Q: What surface does this binder cover?

A: A largely helical patch on the sensory transduction protein regX3 from Planctomycetes bacterium Poly30, where leucines, a methionine and a phenylalanine lie among charged, mostly acidic residues.

Q: Here is the target sequence: MKSQWASDALFDLTDQGSSLPRLHNPVVMRERVLMVEDDEALRTGMAEHLDARGFDVTCVADGLTALEQLLFADFDVILLDLGIPRMSGQKLLHELRREREIPRLPIVLLTGSDIQDAERAARHGVFAVHRKPAKARHIAQSLRSAVYYG

And here is the starting minibinder, 80 residues long: SDHLFRFERTYRRDYRRAYRRLPPERRAEFQAQMRAMYRQDVADLLAVAAAGGGGVDEALEELVEARLAQMRRFIRQALQ

Predicted complex (target, then binder):
Amino acid sequence: MKSQWASDALFDLTDQGSSLPRLHNPVVMRERVLMVEDDEALRTGMAEHLDARGFDVTCVADGLTALEQLLFADFDVILLDLGIPRMSGQKLLHELRREREIPRLPIVLLTGSDIQDAERAARHGVFAVHRKPAKARHIAQSLRSAVYYG
Amino acid sequence: SDHLFRFERTYRRDYRRAYRRLPPERRAEFQAQMRAMYRQDVADLLAVAAAGGGGVDEALEELVEARLAQMRRFIRQALQ
């Protein structure tokens, strides 16, 4: 995406009839995303699309590596796939919501198919749930909303 | 699984406590060293878990205890 300071900010103004525009460069406001997804193709493809949309994406394939990142780095939002191996995404979500020494970040779920798993996960206070396949622009909008409103 | 989460929780608690006790100028190197140790420990724990079989829970518990002991020795050295 080509980014122009004024053009990008002005295009966003069409949704904000009564409020002041956000006057910041997406690169300056790069939201830090921790993406937890074991599918390499999805991980790489989504990270590329999110990077192009102004996100700073760190990708991990399992829950313990996700916890490592949260211990040693800072993030604004988590994009979590419930179907990760070796450690269920449900168990990771539980740890993220129950462990007091982990910052309580907004979580956007990206899930394969099991509606009951998604409903159970939503009870842990996630910002949004997206079912695969999902368009990168919809995930980006959800992540940005999660950072702003979550 | 539960062994790995217990490892992570204990490691996190001890790391953060030590980090706060260090003078700011020593924190970056300490963080880098603790992170490298954590990554190796998790890789080793996951390898034992993947091997599976009878006695895997006991093997994991023994490894967790050994690695937490090593981590604590490192922390004591760093705080001297």
């Amino acid at each position: 995406m080509k980014s122009q300071w004024a053009s990008d900010a002005l295009f966003d103004l069409t949704d904000q009839g009564s409020s002041l525009p956000r006057l910041h460069n997406p690169v300056v406001m790069r939201e830090r995303v921790l993406m937890v997804e074991d599918d390499e193709a999805l991980r790489t493809g989504m990270a590329e699309h999110l990077d192009a949309r102004g996100f700073d994406v760190t990708c991990v394939a399992d829950g313990l590596t996700a916890l490592e990142q949260l211990l040693f780095a800072d993030f604004d939002v988590i994009l979590l796939d419930l179907g990760i191996p070796r450690m269920s995404g449900q168990k990771l979500l539980h740890e993220l919501r129950r462990e007091r020494e982990i910052p309580r970040l907004p979580i956007v779920l990206l899930t394969g198919s099991d509606i009951q798993d998604a409903e159970r996960a939503a009870r842990h206070g996630v910002f949004a749930v997206h079912r695969k396949p999902a368009k990168a622009r919809h995930i980006a909008q959800s992540l940005r909303s999660a950072v702003y409103y979550g | 699984s539960d062994h790995l989460f217990r490892f992570e929780r204990t490691y996190r608690r001890d790391y953060r406590r030590a980090y706060r006790r260090l003078p700011p100028e020593r924190r970056a190197e300490f963080q880098a060293q603790m992170r490298a140790m954590y990554r190796q420990d998790v890789a080793d724990l996951l390898a034992v878990a993947a091997a599976g079989g009878g006695g895997v829970d006991e093997a994991l518990e023994e490894l967790v205890e050994a690695r937490l002991a090593q981590m604590r020795r490192f922390i004591r050295q760093a705080l001297q």

How are its mutants compared?

A: Each is built from the working design, the best so far, and judged against it. All structures, and all calls on whether binding rises, falls or holds, are computed rather than measured.

Q: Take binder Phe5 to Met, Gln31 to His, Arg39 to Glu and Leu46 to Tyr. Is binding stronger or weaker?

A: Far weaker, by prediction, with no reliable pose. Arg39, on the binder's second helix, pairs with target Glu68, so a glutamate there plausibly brings repulsion, though the other swaps may contribute.

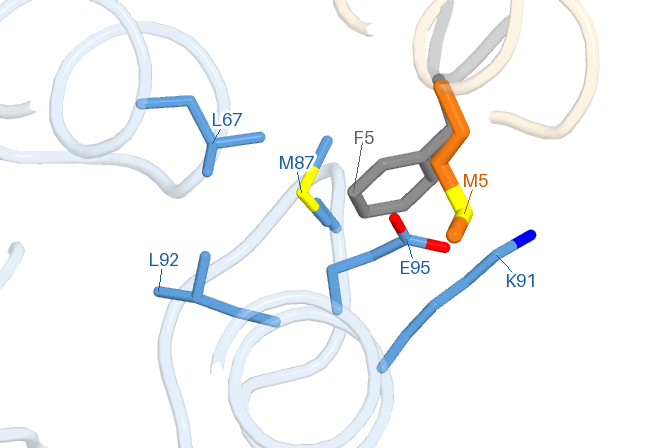
Phe5 to Met on the earlier pose, near target Leu67, Met87 and Lys91, with the old side chain gray, the new orange and target residues blue. The close-ups each come from a single predicted structure, whose polar contacts are dashed; some don't hold up in repeat predictions, and the text doesn't count them.

Q: Do Phe5 to Met and Glu8 to Leu make the association less stable?

A: No, it is predicted to become more stable, and both first-helix swaps enter the working design. Met5 keeps target Met87 and Glu95 but loses Leu67, Lys91 and Leu92. Leu8 only grazes target Leu64 and Leu67, whereas Glu8 rests against Leu67. These contacts don't explain the gain; removing a negative charge facing an acidic surface might.

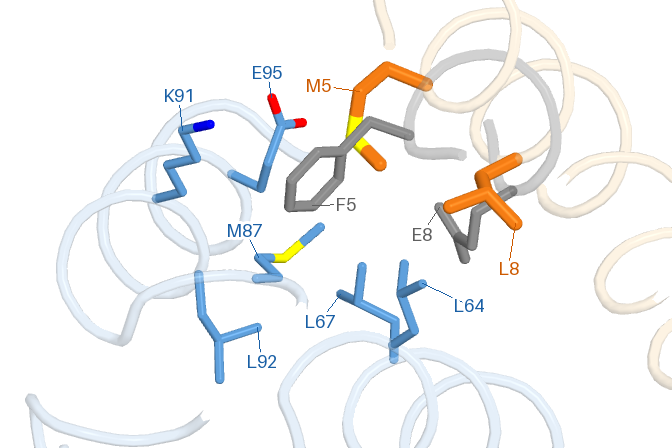
Phe5 to Met and Glu8 to Leu, with target Leu64, Leu67, Met87 and Glu95.

Q: Do Met5 to Phe and Arg12 to Lys reduce affinity?

A: Yes, predicted affinity falls sharply. Phe5 regains target Lys91, but Lys12, further along the first helix, loses arginine's salt bridge to target Glu99 while still touching Leu71 and Ile102. That loss may matter in this setting.

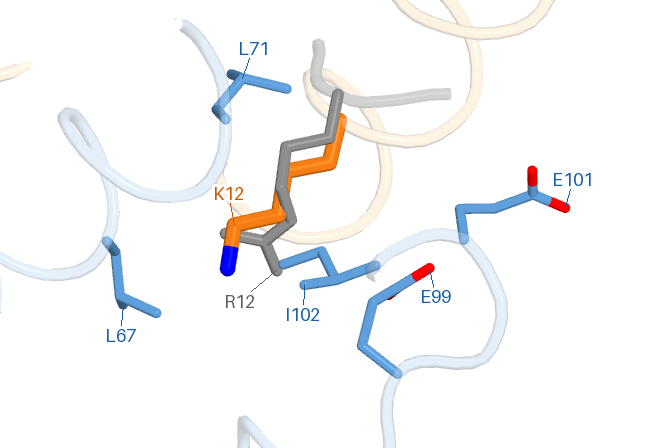
Arg12 to Lys, with target Leu71, Glu99 and Ile102.

Q: What's the verdict on Arg13 to Gly and Met34 to Ile?

A: Unfavorable: weaker predicted binding. Ile34 meets target Phe72 more fully than methionine does, but Gly13 nearly loses arginine's contact with target Glu101. Glycine may also loosen the first helix.

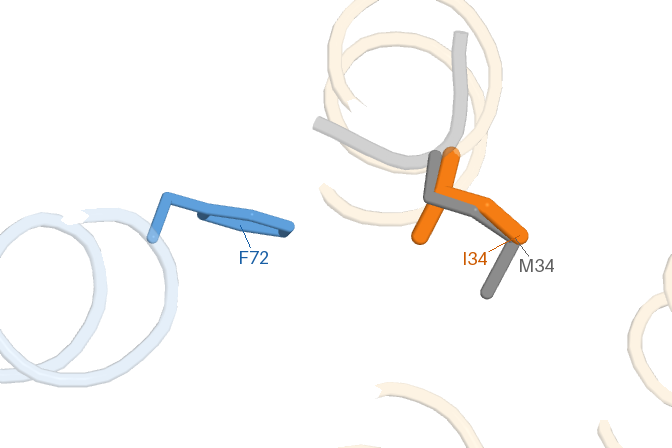
Met34 to Ile, beside target Phe72.

Q: Should the combination of Met5 to Phe, Leu8 to Tyr, Arg12 to Lys and Glu29 to Ala be avoided?

A: No, it boosts predicted binding, and all four swaps join the working design. Unlike the loosely placed leucine, Tyr8 lies against target Leu67 and Leu71 and hydrogen-bonds to Glu99. Phe5 adds target Leu67 and Lys91, Lys12 pairs with both Glu99 and Glu101, and binder Arg16 gains bonds to target Asp74 and the Ala73 backbone.

Since the Phe5 and Lys12 swaps fare badly as a pair, the other two make the difference. Position 29 has no lasting target contact, so Tyr8 is the likelier cause: its ring suits the leucines and its hydroxyl the neighboring acid.

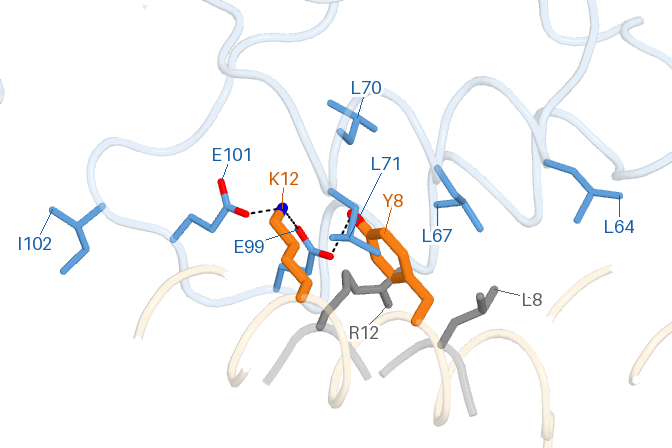
Arg12 to Lys and Leu8 to Tyr, with target Leu67, Leu71, Glu99 and Glu101.

Q: Stronger or weaker with Tyr11 to Arg and Tyr15 to Leu?

A: Much weaker in the prediction. Both tyrosines cover target Leu71, and Tyr15 also meets Phe72. Neither replacement holds a contact, and the binder shifts, suggesting that these rings help seat the first helix.

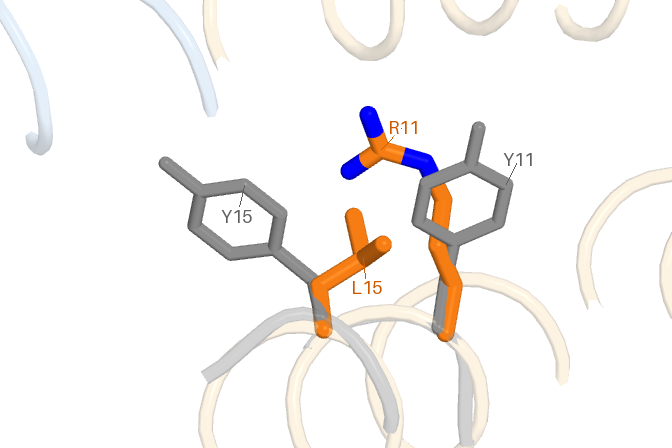
Tyr11 to Arg and Tyr15 to Leu, with the old binder overlaid on the new pose.

Q: Do Asp2 to Gln, Phe5 to Trp, Tyr8 to Phe and Arg39 to Ala destabilize the complex?

A: Yes, computed stability drops greatly. Trp5 adds target Leu92, but Phe8 loses Leu71 and lacks the hydroxyl for Glu99. Salt bridges from binder positions 2 and 39 to target Lys91 and Glu68 also disappear. Extra bulk apparently cannot compensate.

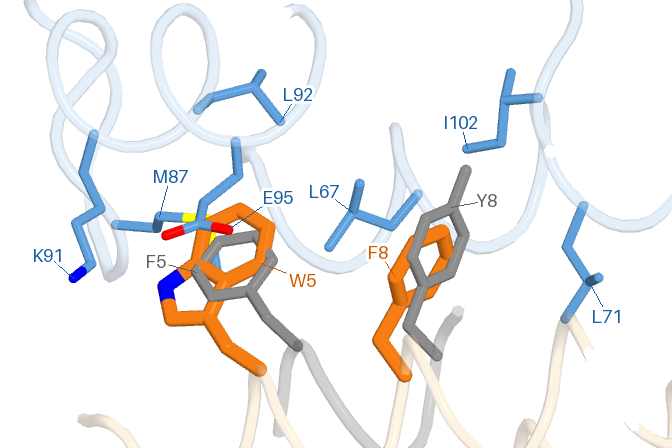
Phe5 to Trp and Tyr8 to Phe, with target Leu67, Leu71, Leu92 and Ile102.

Q: Is affinity lower with Leu4 to Asn, Tyr8 to Asp, Arg16 to Lys and Gln31 to Glu?

A: Yes, it is expected to be far lower. The binder moves, with Asn4 leaving target Leu64 for Arg100 and Asp8 pairing with that same arginine. Lys16 and Glu31 lose their predecessors' hydrogen bonds to the target backbone. The new salt bridge seems a poor trade.

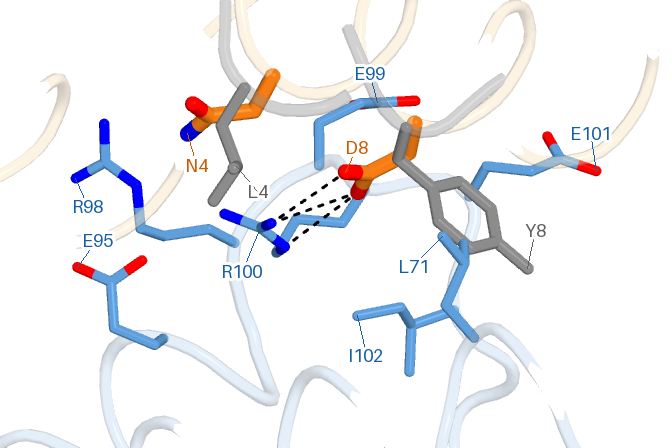
Tyr8 to Asp and Leu4 to Asn, overlaid on the new pose near target Leu71, Arg100 and Glu101.

Q: How do Phe5 to Tyr, Lys12 to Met, Tyr15 to Val and Met34 to Trp fare?

A: Very unfavorably: predicted binding is much weaker, and the placement is uncertain. Methionine cannot form lysine's salt bridges, and valine probably covers target Leu71 and Phe72 less well than tyrosine, but neither swap is isolated.

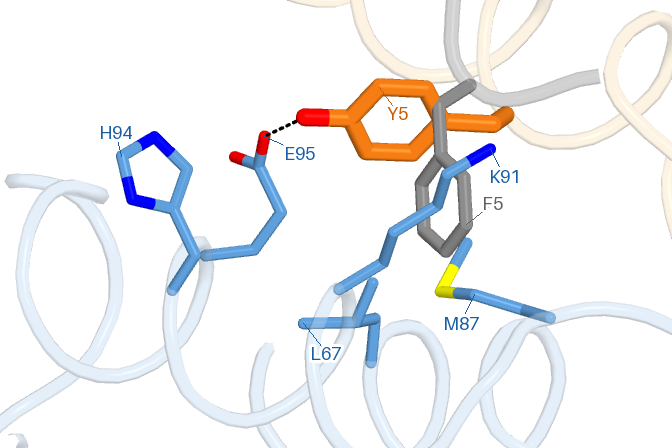
Phe5 to Tyr, with target Leu67, Met87, Lys91 and Glu95.

Q: Should Asp2 to Gln with Arg39 to Asp be avoided?

A: Yes, modelled binding drops steeply. The bridges to target Lys91 and Glu68 vanish and the binder repositions. Repulsion between binder Asp39 and target Glu68 is a plausible contributor.

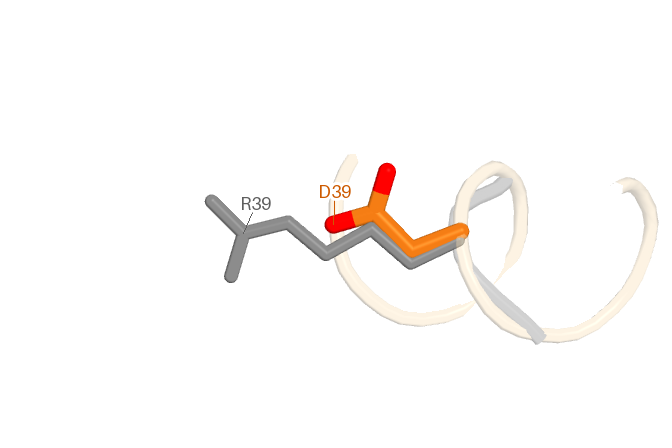
Arg39 to Asp, with the old binder overlaid on the new pose.

Q: Which word fits Tyr8 to Asn, Lys12 to Glu, Arg35 to Met and Arg39 to Tyr: stronger or weaker?

A: Weaker, by a wide predicted margin. No dependable pose emerges, but the swaps remove the positive partners of target Glu68, Glu99 and Glu101, along with the Tyr8 ring. That probably spoils both charge matching and packing.

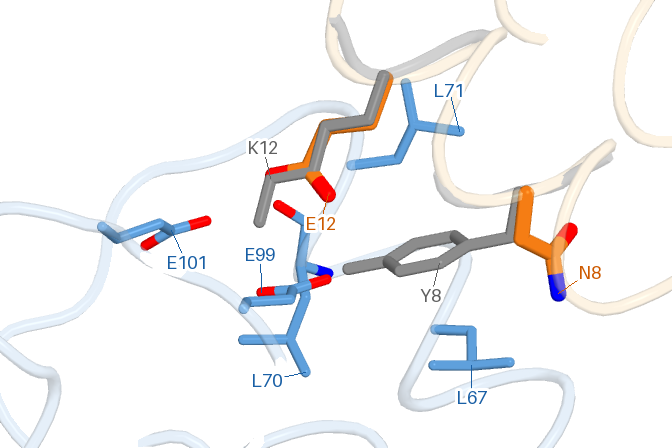
Lys12 to Glu and Tyr8 to Asn on the earlier pose, near target Leu71, Glu99 and Glu101.

Q: Is the association less stable with Phe5 to Tyr and Lys12 to Ile?

A: Yes, far less, as computed. Tyr5 hydrogen-bonds to the backbone of target Ser88 but leaves Leu67. Ile12 touches target Glu99 and Glu101 without balancing their charge, and binder Tyr8 loses its bond to Glu99. The swaps seem to unsettle their neighbors too.

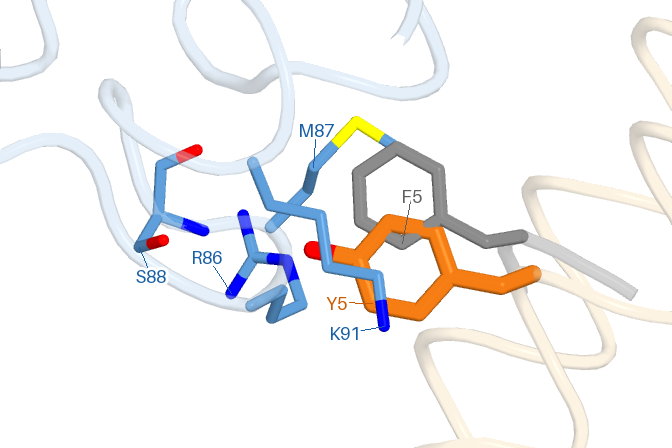
Phe5 to Tyr, overlaid on the new pose near target Met87, Ser88 and Lys91.

Q: Do Tyr11 to Met, Lys12 to Leu, Tyr15 to Phe and Leu46 to Tyr reduce affinity?

A: Yes, predicted affinity decreases greatly. Without a trustworthy pose the cause is unclear, though leucine again removes the charge facing target Glu99 and Glu101.

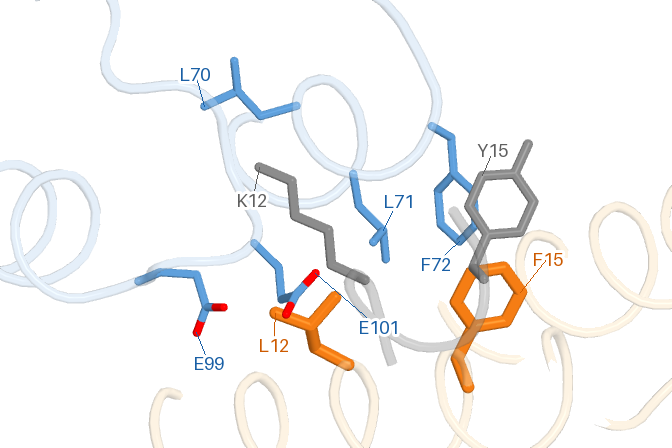
Lys12 to Leu and Tyr15 to Phe, with target Leu71, Phe72, Glu99 and Glu101.

Q: What's the verdict on Gln31 to Phe and Arg39 to Glu?

A: Unfavorable: much weaker computed binding, with no settled placement. Phenylalanine's side chain cannot replace glutamine's hydrogen bond to the target Phe72 backbone, and Glu39 would presumably repel target Glu68.

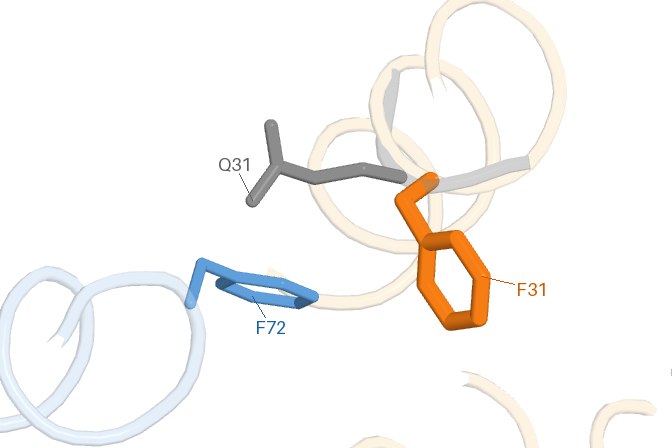
Gln31 to Phe on the earlier pose, beside target Phe72.

Q: Should a designer avoid combining Phe5 to Tyr, Tyr11 to Leu, Tyr15 to His and Arg39 to Gln?

A: Yes, predicted binding drops. Tyr5 and His15 keep the same partners, but Leu11 only brushes target Leu71, and Gln39 trades the Glu68 salt bridge for a hydrogen bond. Thinner cover over Leu71 may be part of the cost.

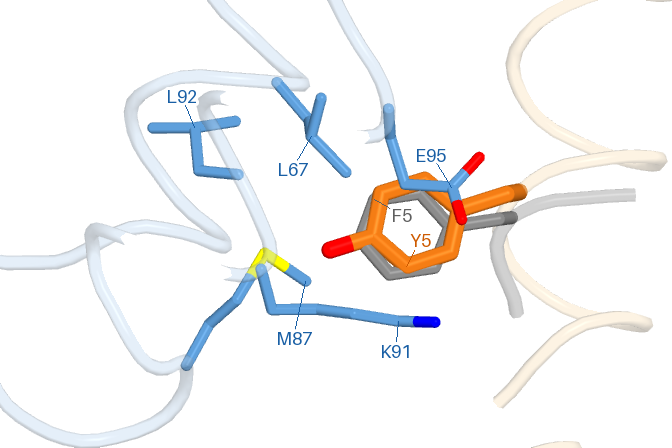
Phe5 to Tyr, with target Leu67, Met87, Lys91 and Glu95.

Q: Is binding stronger or weaker with Phe5 to Met, Tyr8 to Leu, Lys12 to Met and Arg16 to Gln?

A: It is predicted to be far weaker. Met12 and Gln16 touch target Leu71, but the mutant gives up the bonds from positions 8, 12 and 16 to target Glu99, Glu101, Asp74 and nearby backbone. The remaining packing appears insufficient.

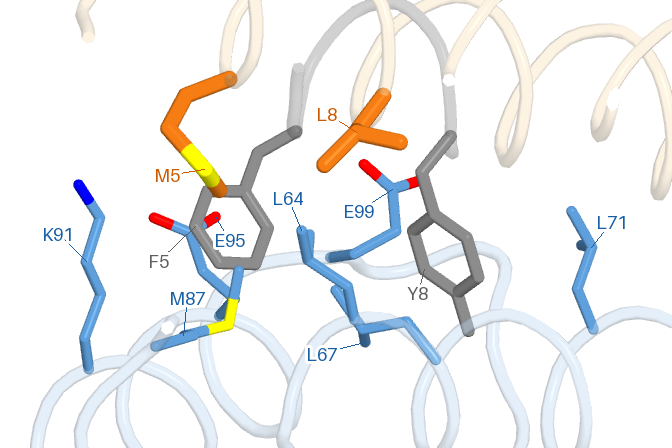
Phe5 to Met and Tyr8 to Leu, with target Leu67, Leu71, Met87 and Glu99.

Q: Do Asp2 to Met and Arg39 to Gln make the complex less stable?

A: No, modelled stability is about the same, and the working design stays. Met2, in a loop, loses the bridge to target Lys91, while Gln39 holds Glu68 through a hydrogen bond. Both salt bridges therefore look dispensable here.

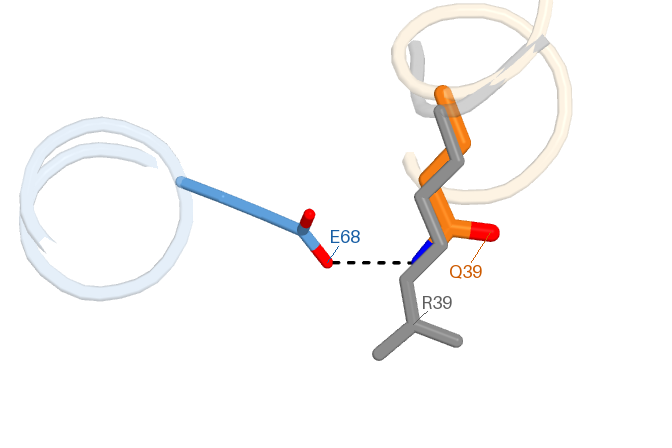
Arg39 to Gln, beside target Glu68.

Q: Do Leu4 to Ile, Gln31 to Leu, Tyr38 to Ala and Arg39 to Val lower affinity?

A: Yes, expected affinity plunges, leaving no credible pose. Binder Tyr38 spans target Glu68, Leu71 and Phe72, so alanine probably leaves a gap, while positions 31 and 39 lose their polar groups.

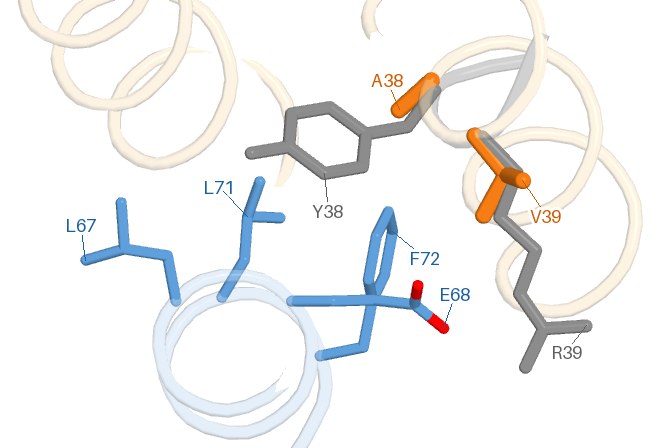
Tyr38 to Ala and Arg39 to Val on the earlier pose, near target Glu68, Leu71 and Phe72.

Q: What's the verdict on Tyr11 to Trp and Lys12 to His?

A: Unfavorable: far weaker predicted binding. In a shifted pose, Trp11 meets target Phe72 instead of Leu71, and His12 offers Glu99 a hydrogen bond in place of lysine's salt bridges. Either added bulk or lost charge could be responsible.

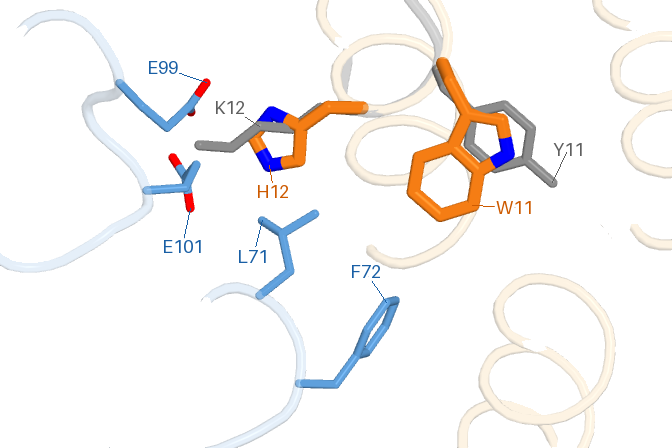
Lys12 to His and Tyr11 to Trp, overlaid on the new pose near target Leu71, Phe72 and Glu99.

Q: Which design comes out best overall?

A: The one differing from the start by Glu8 to Tyr, Arg12 to Lys and Glu29 to Ala. It is predicted to bind far better than the start, with a confidently modelled interface.

Its sequence is: SDHLFRFYRTYKRDYRRAYRRLPPERRAAFQAQMRAMYRQDVADLLAVAAAGGGGVDEALEELVEARLAQMRRFIRQALQ

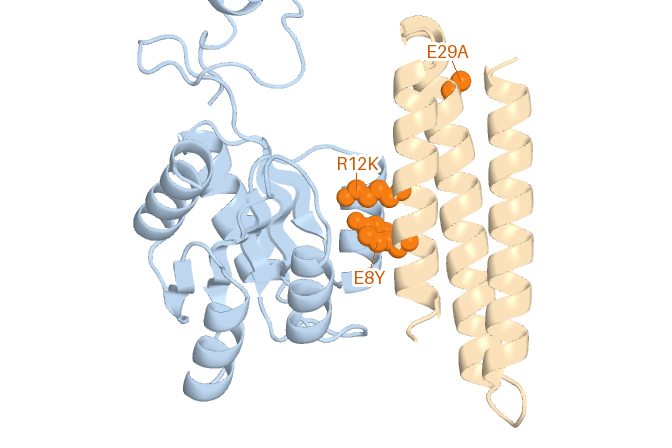
The final complex, with the target pale blue, the binder pale orange and side chains that differ from the start as orange spheres.

Q: What does this target want from a binder?

A: The predictions favor aromatic cover over its hydrophobic center: binder Phe5 on target Leu67 and Met87, and binder Tyr8, Tyr11, Tyr15 and Tyr38 around target Leu71, the latter two also reaching Phe72. Tyr8 seems especially well matched because it also bonds to target Glu99.

Around that center, they favor positive or hydrogen-bonding partners. With Tyr8 present, binder Lys12 serves target Glu99 and Glu101. Binder Arg16 holds target Asp74 and nearby backbone, Gln31 bonds to the target Phe72 backbone, and Arg35 and Arg39 face target Glu68. Glutamine appears tolerable at binder position 39, and Asp2 looks replaceable.

They disfavor acids at binder position 39, losing the positive charge at 12, and trading the central tyrosines for smaller side chains. Because every mutant combines swaps, these remain inferences about side chains working together.